# Side-chain swaps in a minibinder against POP5

The surface covered by this 85-residue minibinder was a mostly helical face of ribonuclease P/MRP protein subunit POP5 from Sordariomycetes. It offered exposed aromatic and aliphatic side chains, with arginines among them and a strand along one side.

Target sequence: MVRIKERYLLVNILYPGELGTKPGVPDLVVLNQPTTDALTPQALLRGIRAEVANMFGDYGAGAMEGGSLVVKYLSPATSTFILRINRAYYRLVWAALTFMSRVPVRNGKPCTFRVVHVSGTIRKAEEEAVRRARDLCFAVRDEHSGKVEDPLGNLFGATTKRPTRDVAMRDVSPDEGECSDAEMGDASDG

Starting binder: SEELRRRIDERARLFGVSPQAREILLRMADIPNVNEYYKAAFIMLLIGERGEDESDAEFVERLERIAEEFAREGDEFFLRFVFSN

Backbone model:
Amino acid sequence: MVRIKERYLLVNILYPGELGTKPGVPDLVVLNQPTTDALTPQALLRGIRAEVANMFGDYGAGAMEGGSLVVKYLSPATSTFILRINRAYYRLVWAALTFMSRVPVRNGKPCTFRVVHVSGTIRKAEEEAVRRARDLCFAVRDEHSGKVEDPLGNLFGATTKRPTRDVAMRDVSPDEGECSDAEMGDASDG
Amino acid sequence: SEELRRRIDERARLFGVSPQAREILLRMADIPNVNEYYKAAFIMLLIGERGEDESDAEFVERLERIAEEFAREGDEFFLRFVFSN
Repeated sequence: MVRIKERYLLVNILYPGELGTKPGVPDLVVLNQPTTDALTPQALLRGIRAEVANMFGDYGAGAMEGGSLVVKYLSPATSTFILRINRAYYRLVWAALTFMSRVPVRNGKPCTFRVVHVSGTIRKAEEEAVRRARDLCFAVRDEHSGKVEDPLGNLFGATTKRPTRDVAMRDVSPDEGECSDAEMGDASDG
Repeated sequence: SEELRRRIDERARLFGVSPQAREILLRMADIPNVNEYYKAAFIMLLIGERGEDESDAEFVERLERIAEEFAREGDEFFLRFVFSN
């Protein structure tokens, strides 16, 4: 039996080309706006696989088969997703994401995909996603109140994640994660 | 590749890459005798691959080593880099 080691990529979808095009809307809100609900896990995987194949040919296409790449989390509302990928191939996917310039859907808007966290466990990726979402909410609120001079610079210029505040994403201990269906009785009492 | 240089500048600004790191990436754009598509992909990957706890000085040092290896080995180094564990 071969134990396959995996990596989890936390990815943000950003819209830098729209900065400065919406008067009265904070830049952080424009940059981090929701993505289209048309972006399904299947569309995302198809787009990523196509780019990997374009960059690396048949080898890249083969590396993406057999469950090597899975969408573990996708939130259009927060323009955030988490990928699980075979450790041997995660840089292929990273390169593809960095090179992709549009949301991979019909009439997809120009965007930038930014891998903001890489972890060996889904738990750490989920914790980071919650922390970043909370930090964004506070940065937007502070910009609205005039307390933060350049919240966009803080978010893009961050050299380390801020450890001071963590909105805990509770870890469901038995499994590394579930697809999307909450019908399972993991939280039957709660 | 003036277009590649423009893209590097735009991405470096968006991702908060320091002037020193940006200069190394721009020098990589001028490396001869490599597949131009691989060169562009490598540079775009490196702009995004900054470590969470990596200081700018550490990142710059790592980029210098990568640029030297890429200049020496070309496409073979890139392929080894993206397929490494």

All structures and outcomes here came from computation, and none from experiment. Each variant was built on, and compared with, the best design up to that point, called the working design.

## Met44→Thr

Met44, in binder helix 3, lay against target Thr98 and Phe99. According to the structural model, threonine greatly decreased binding. The binder could no longer be placed reliably. A short, polar, β-branched residue probably covered this patch poorly and was less suited to a helix.

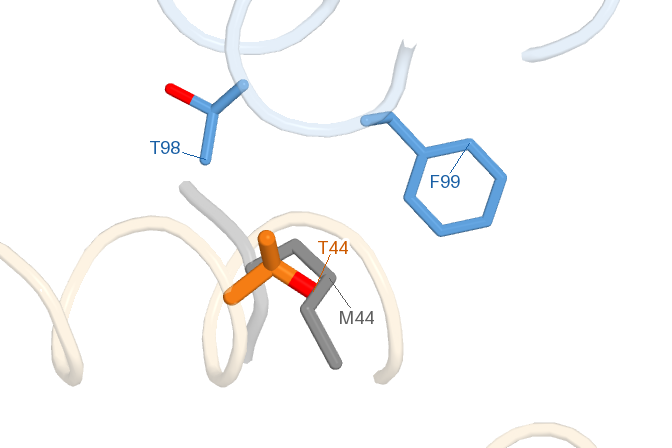
Met44→Thr beside target Thr98 and Phe99, with the old side chain gray, the new one orange and target residues blue. Each close-up shows one of several predicted models, with close polar atoms joined by dashes; the description keeps to bonds found in a majority of the models.

## Met44→Leu

The same methionine over target Thr98 and Phe99 was next changed to leucine. Against the working design, predicted binding was much stronger, and the swap was kept. Leu44 itself only grazed Thr98, but the binder shifted. Its Arg7 replaced its Arg11 in hydrogen bonding to the Thr98 backbone, and its Glu10 and Leu14 met target Pro16 and Leu31, although binder Glu49 lost its salt bridge to target Arg91. A compact, helix-friendly hydrophobe may have allowed better overall seating.

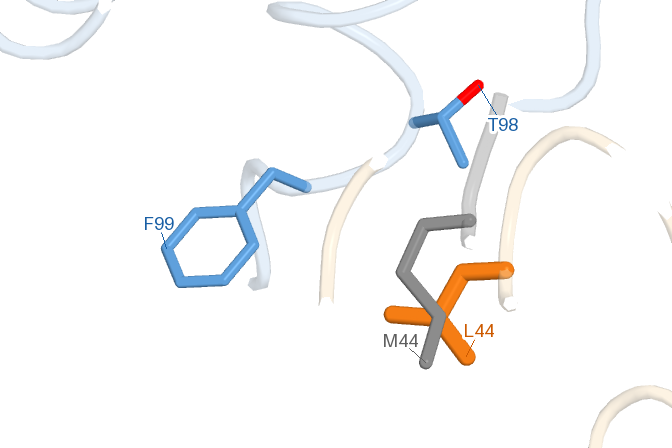
Met44→Leu beside target Thr98 and Phe99.

## Arg11→Ser + Val82→Asp

Binder Arg11 brushed target Thr98, Thr112 and Phe113, while Val82 in helix 5 nestled against target Phe56, Arg91 and Leu92. These swaps in the binder sharply weakened predicted binding, leaving no dependable pose. Burying a carboxylate beside Phe56 and Leu92 was a plausible cost, but it could not be separated from the loss of the arginine.

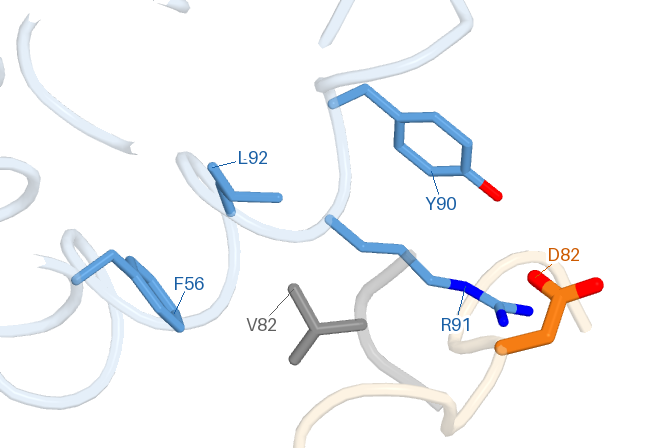
Val82→Asp, laid onto the earlier pose, with target Phe56, Tyr90, Arg91 and Leu92.

## Phe78→Met

Phe78 in binder helix 5 rested on target Phe56. In the model, methionine decreased binding severely, and the placement of the binder became uncertain. A flexible chain presumably could not replace the broad, rigid face of the ring, despite being hydrophobic.

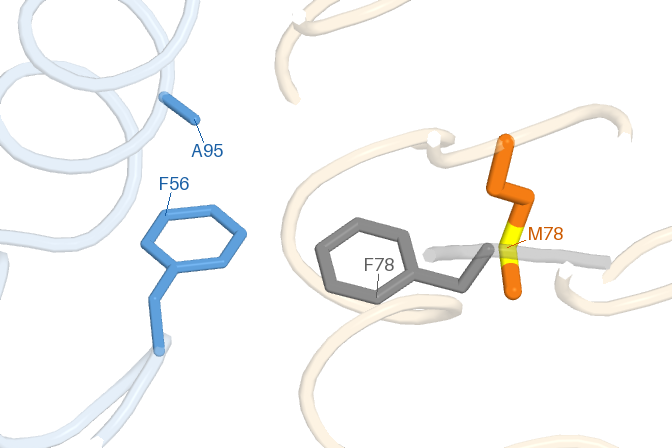
Phe78→Met near target Phe56 and Ala95.

## Phe15→Leu

Phe15 in binder helix 1 leaned on target Arg114, on the strand. Compared with the working design, the leucine variant was predicted to be far weaker. Leu15 still reached Arg114, but the binder moved, losing contacts that included its Glu10 with target Pro16 and its Ala41 with target Phe99. The larger ring may have helped set the binder's angle.

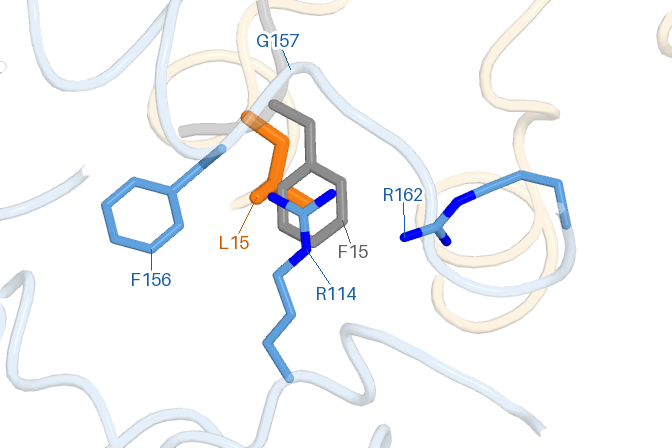
Phe15→Leu with target Arg114, Phe156, Gly157 and Arg162.

## Tyr37→Phe + Val82→Arg

Tyr37 in binder helix 3 hydrogen bonded to target Glu51 and lay across Asn54, Met55 and Phe99; binder Val82 touched target Phe56, Arg91 and Leu92. Together the swaps greatly weakened modelled binding, and no trustworthy complex emerged. The missing hydroxyl could have been responsible, as could a long cation forced next to Arg91.

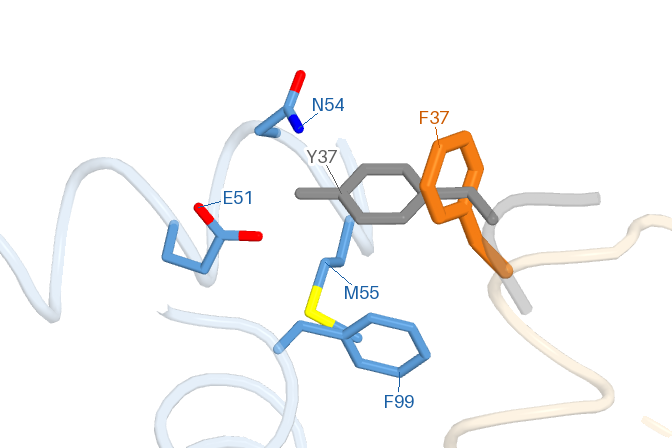
Tyr37→Phe with target Glu51, Asn54, Met55 and Phe99.

## Gly51→Asn + Asn85→Gln

These binder loop residues made only glancing contact, Gly51 with target Thr159 and Asn85 with target Arg87. According to the model, the pair left binding essentially unaffected, and it was not carried forward. Asn51 found no stable partner, and Gln85 skimmed target Arg87 and Arg91. Both seemed too peripheral for these amides to contribute much.

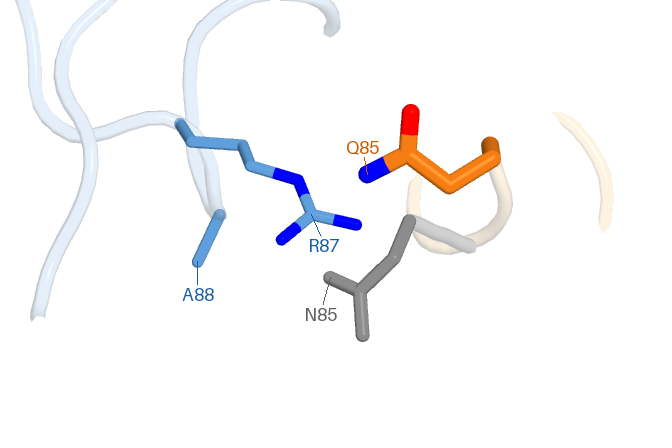
Asn85→Gln near target Arg87 and Ala88.

## Tyr38→Met + Phe81→Glu

Binder Tyr38 sat on target Met55 and hydrogen bonded to its backbone. Binder Phe81 lay along target Arg91, which it also held through a backbone hydrogen bond. Relative to the working design, computed binding was much weaker, with no reliable pose. Two aromatic contacts had gone at once, and either loss might have outweighed any attraction between the glutamate and Arg91.

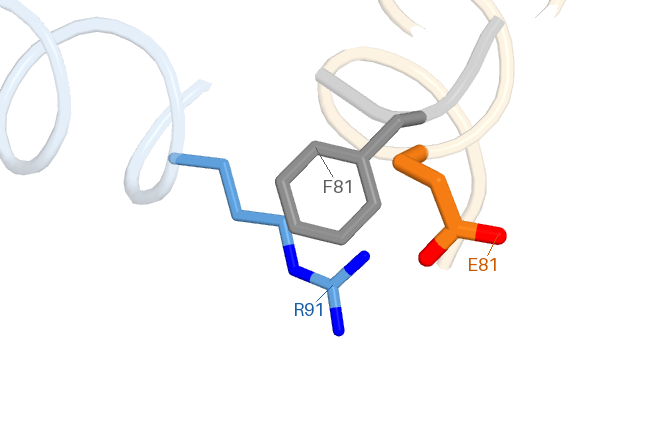
Phe81→Glu beside target Arg91.

## Leu45→His

Leu45 in binder helix 3 fitted against target Trp94 and Ala95. Histidine here weakened predicted binding drastically, and the model could not settle on a placement. A polar imidazole was probably a poor match for this nonpolar spot.

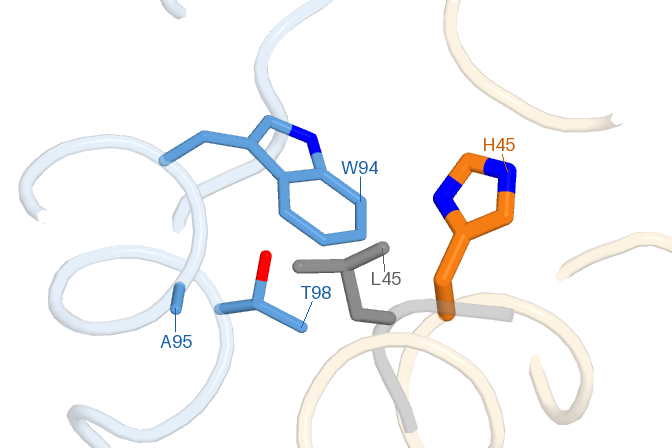
Leu45→His with target Trp94, Ala95 and Thr98.

## Leu44→Lys

Binder Leu44 was in light contact with target Thr98. The model indicated that lysine greatly decreased binding, and gave no credible pose. As with threonine, the likely problem was polarity near target Thr98 and Phe99, here with a full charge to strip of water.

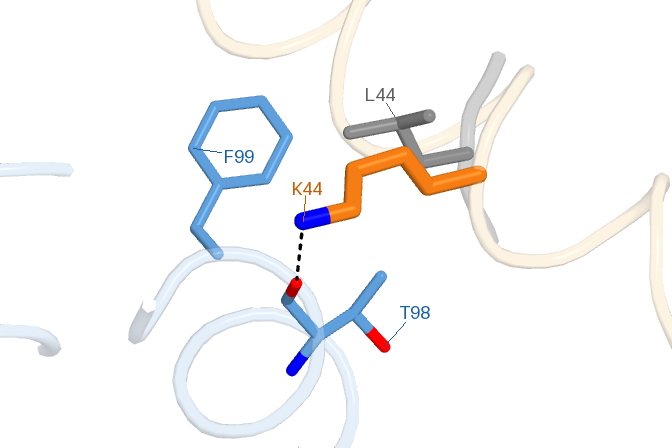
Leu44→Lys beside target Thr98 and Phe99.

## Gly51→His

Gly51, in the loop after binder helix 3, just reached target Thr159. Set against the working design, the histidine variant was predicted to be weaker. His51 made no lasting contact, and the binder shifted so that its Tyr38 and Ala41 lost their packing against target Met55. Since asparagine had been tolerated here in a paired swap, the bulkier ring may have disturbed the loop, though the contacts did not establish a cause.

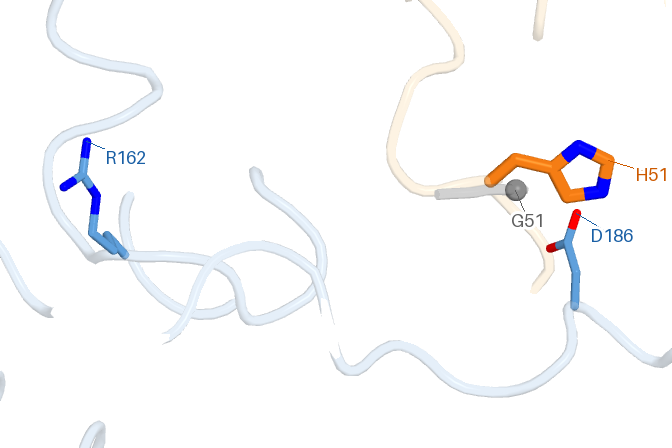
Gly51→His with target Arg162 and Asp186.

## Glu61→Ala + Phe81→Tyr

Glu61 in binder helix 4 had no consistent contact with the target, whereas binder Phe81 lay along target Arg91. These swaps strengthened predicted binding, and both joined Leu44 in the working design. Tyr81 stayed against Arg91 without the backbone hydrogen bond. In the shifted pose, binder Arg11 hydrogen bonded to the side chain and backbone of target Thr98 and touched Thr112. Tyrosine kept a flat face against the arginine, and alanine may have steadied its helix, but neither was tested alone.

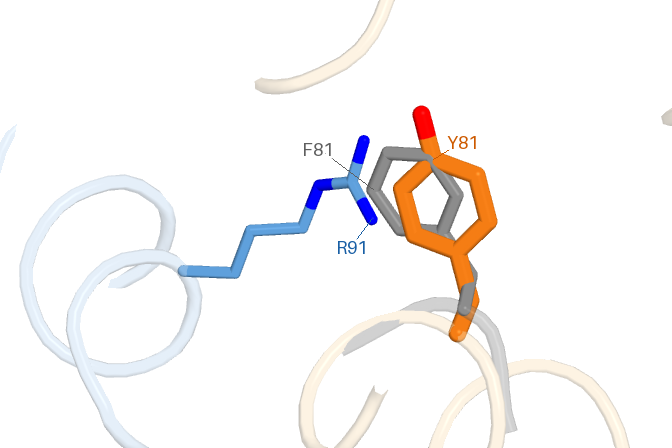
Phe81→Tyr beside target Arg91.

## Arg7→Trp + Phe15→Tyr

In binder helix 1, Arg7 hydrogen bonded to the backbone of target Phe99, and Phe15 contacted target Arg114. According to the model, the pair decreased binding by a wide margin. Trp7 lay on Phe99, and Tyr15 met target Thr98 and Thr112 and bonded to the Phe113 backbone. These contacts apparently did not repay the lost hydrogen bonds, including that from binder Arg11 to the Thr98 side chain. Either swap could have been at fault.

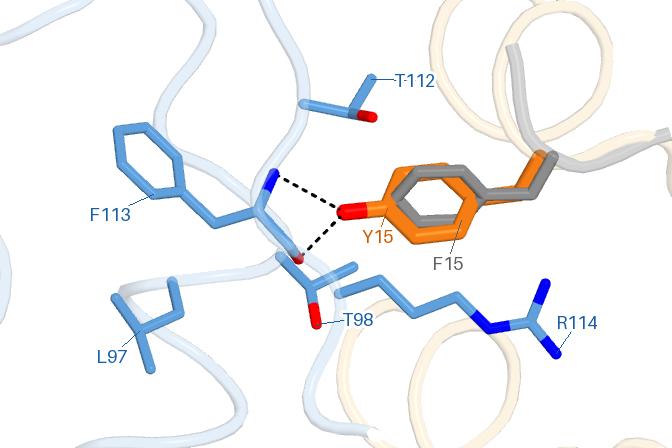
Phe15→Tyr, with the old binder laid onto the new pose, among target Leu97, Thr98, Thr112, Phe113 and Arg114.

## Arg11→Phe

Binder Arg11 hydrogen bonded to target Thr98 and rested against Thr112. Next to the working design, the phenylalanine variant was computed to bind far more weakly. The ring touched both threonines but could donate no hydrogen bond, and binder Leu44 lost its backbone bond to Thr98. This suggested that the site needed polar bonding as well as bulk.

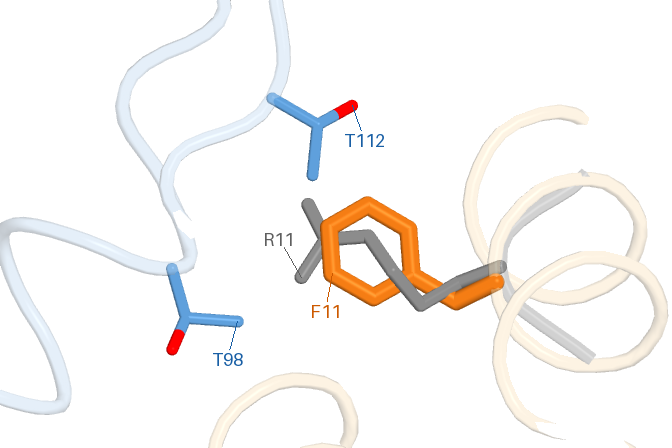
Arg11→Phe, with the old binder laid onto the new pose, beside target Thr98 and Thr112.

## Tyr81→Asp

The ring of binder Tyr81 lay against target Arg91. Aspartate in its place greatly weakened expected binding, even though it formed a salt bridge and a backbone hydrogen bond with Arg91. Binder Arg11 also lost part of its hold on target Thr98 and Thr112. An ion pair competing with water was probably worth less than aromatic cover, consistent with the earlier variant containing Glu81.

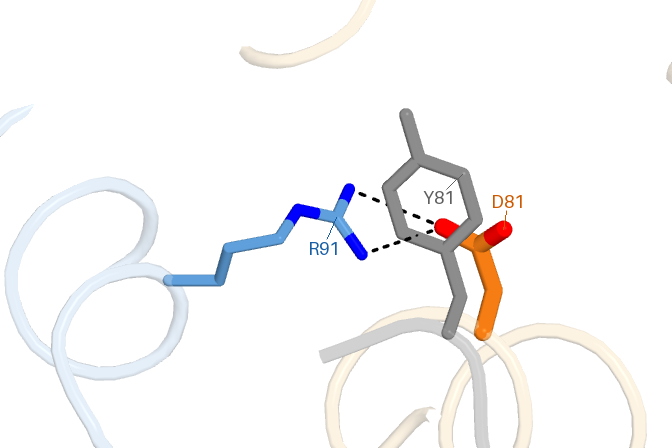
Tyr81→Asp beside target Arg91.

## Arg7→Val + Phe15→Gln

Binder Arg7 bonded to the backbone of target Phe99, and binder Phe15 leaned on target Arg114. In the model, these swaps decreased binding steeply. Val7 had no steady partner, Gln15 hydrogen bonded to Arg114, and binder Leu14 left target Leu31. Shorter reach at one position and lost nonpolar surface at the other may both have loosened helix 1.

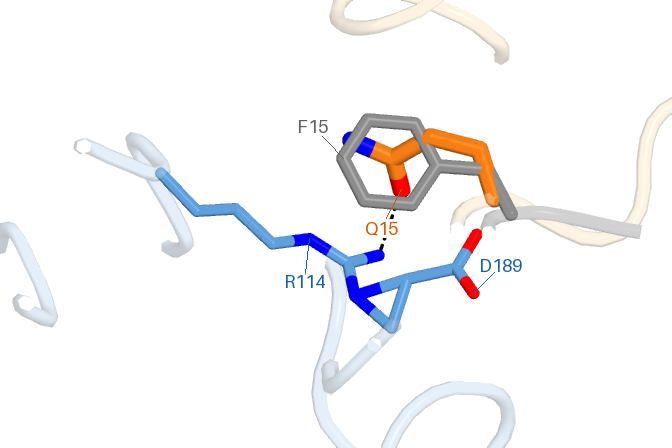
Phe15→Gln, with the old binder laid onto the new pose, near target Arg114 and Asp189.

## Tyr37→Arg

Binder Tyr37 hydrogen bonded to target Glu51 and covered Asn54, Met55 and Phe99. Against the working design, predicted binding with arginine was much stronger, and the swap was kept. Arg37 only skirted target Asn54 through Gly57, so its own contacts did not explain the gain. The binder moved, however, bringing its Leu4, Arg7 and Arg11 onto target Phe99 at the cost of some earlier hydrogen bonds. Removing the ring may have freed Phe99 for helix 1, which the earlier Phe37 would not have been expected to do.

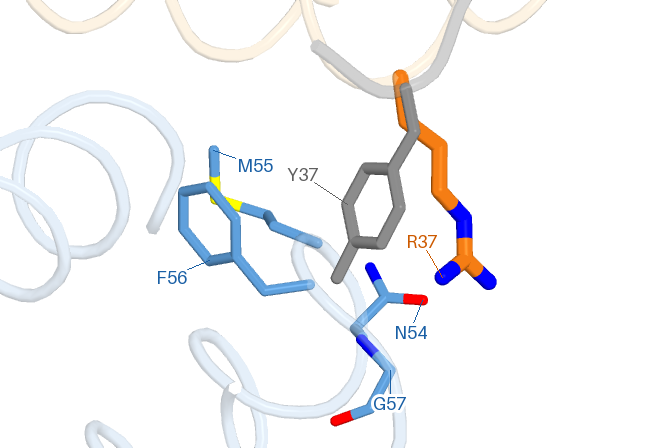
Tyr37→Arg, with the old binder laid onto the new pose, near target Asn54, Met55, Phe56 and Gly57.

## Tyr37→Arg + Met44→Leu + Glu61→Ala + Phe81→Tyr

The best design overall carried these four swaps. Its interface was modelled with confidence, and its predicted binding was far better than that of the start.

Final binder: SEELRRRIDERARLFGVSPQAREILLRMADIPNVNERYKAAFILLLIGERGEDESDAEFVARLERIAEEFAREGDEFFLRYVFSN

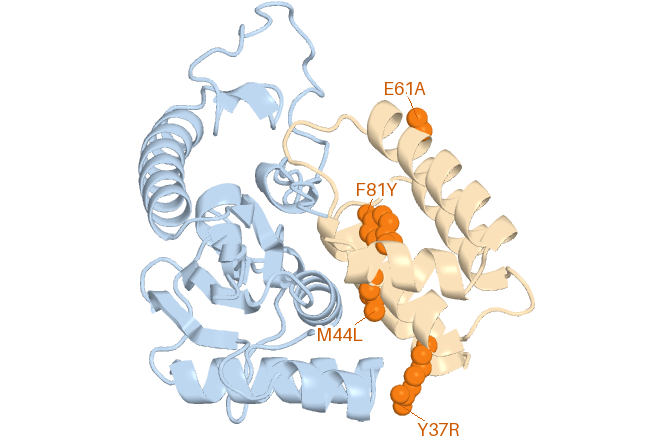
The final complex, with the target pale blue, the binder pale orange and side chains that differ from the start as orange spheres.

The predictions favored nonpolar cover along the target helix bearing Trp94, Thr98 and Phe99, supplied by leucines at binder positions 44 and 45. In binder helix 1 they favored phenylalanine at 15, against target Arg114, and arginine at 11, which ended up hydrogen bonded to the backbones of target Thr98, Met100 and Cys111. At binder position 37, arginine was preferred to tyrosine, perhaps because it left target Phe99 open to helix 1.

In binder helix 5, the favored pattern was phenylalanine at 78 and an aromatic ring at 81 against target Arg91. Binder Val82 and Phe83 covered target Leu92, although the former was changed only in pairs and the latter never. The swaps to avoid, on these predictions, were polar or charged residues at 44, 45 and probably 82, nonaromatic replacements at 15 and 78, histidine at 51, loss of hydrogen bonding at 11, and an acid in place of the ring at 81, even one able to form a salt bridge.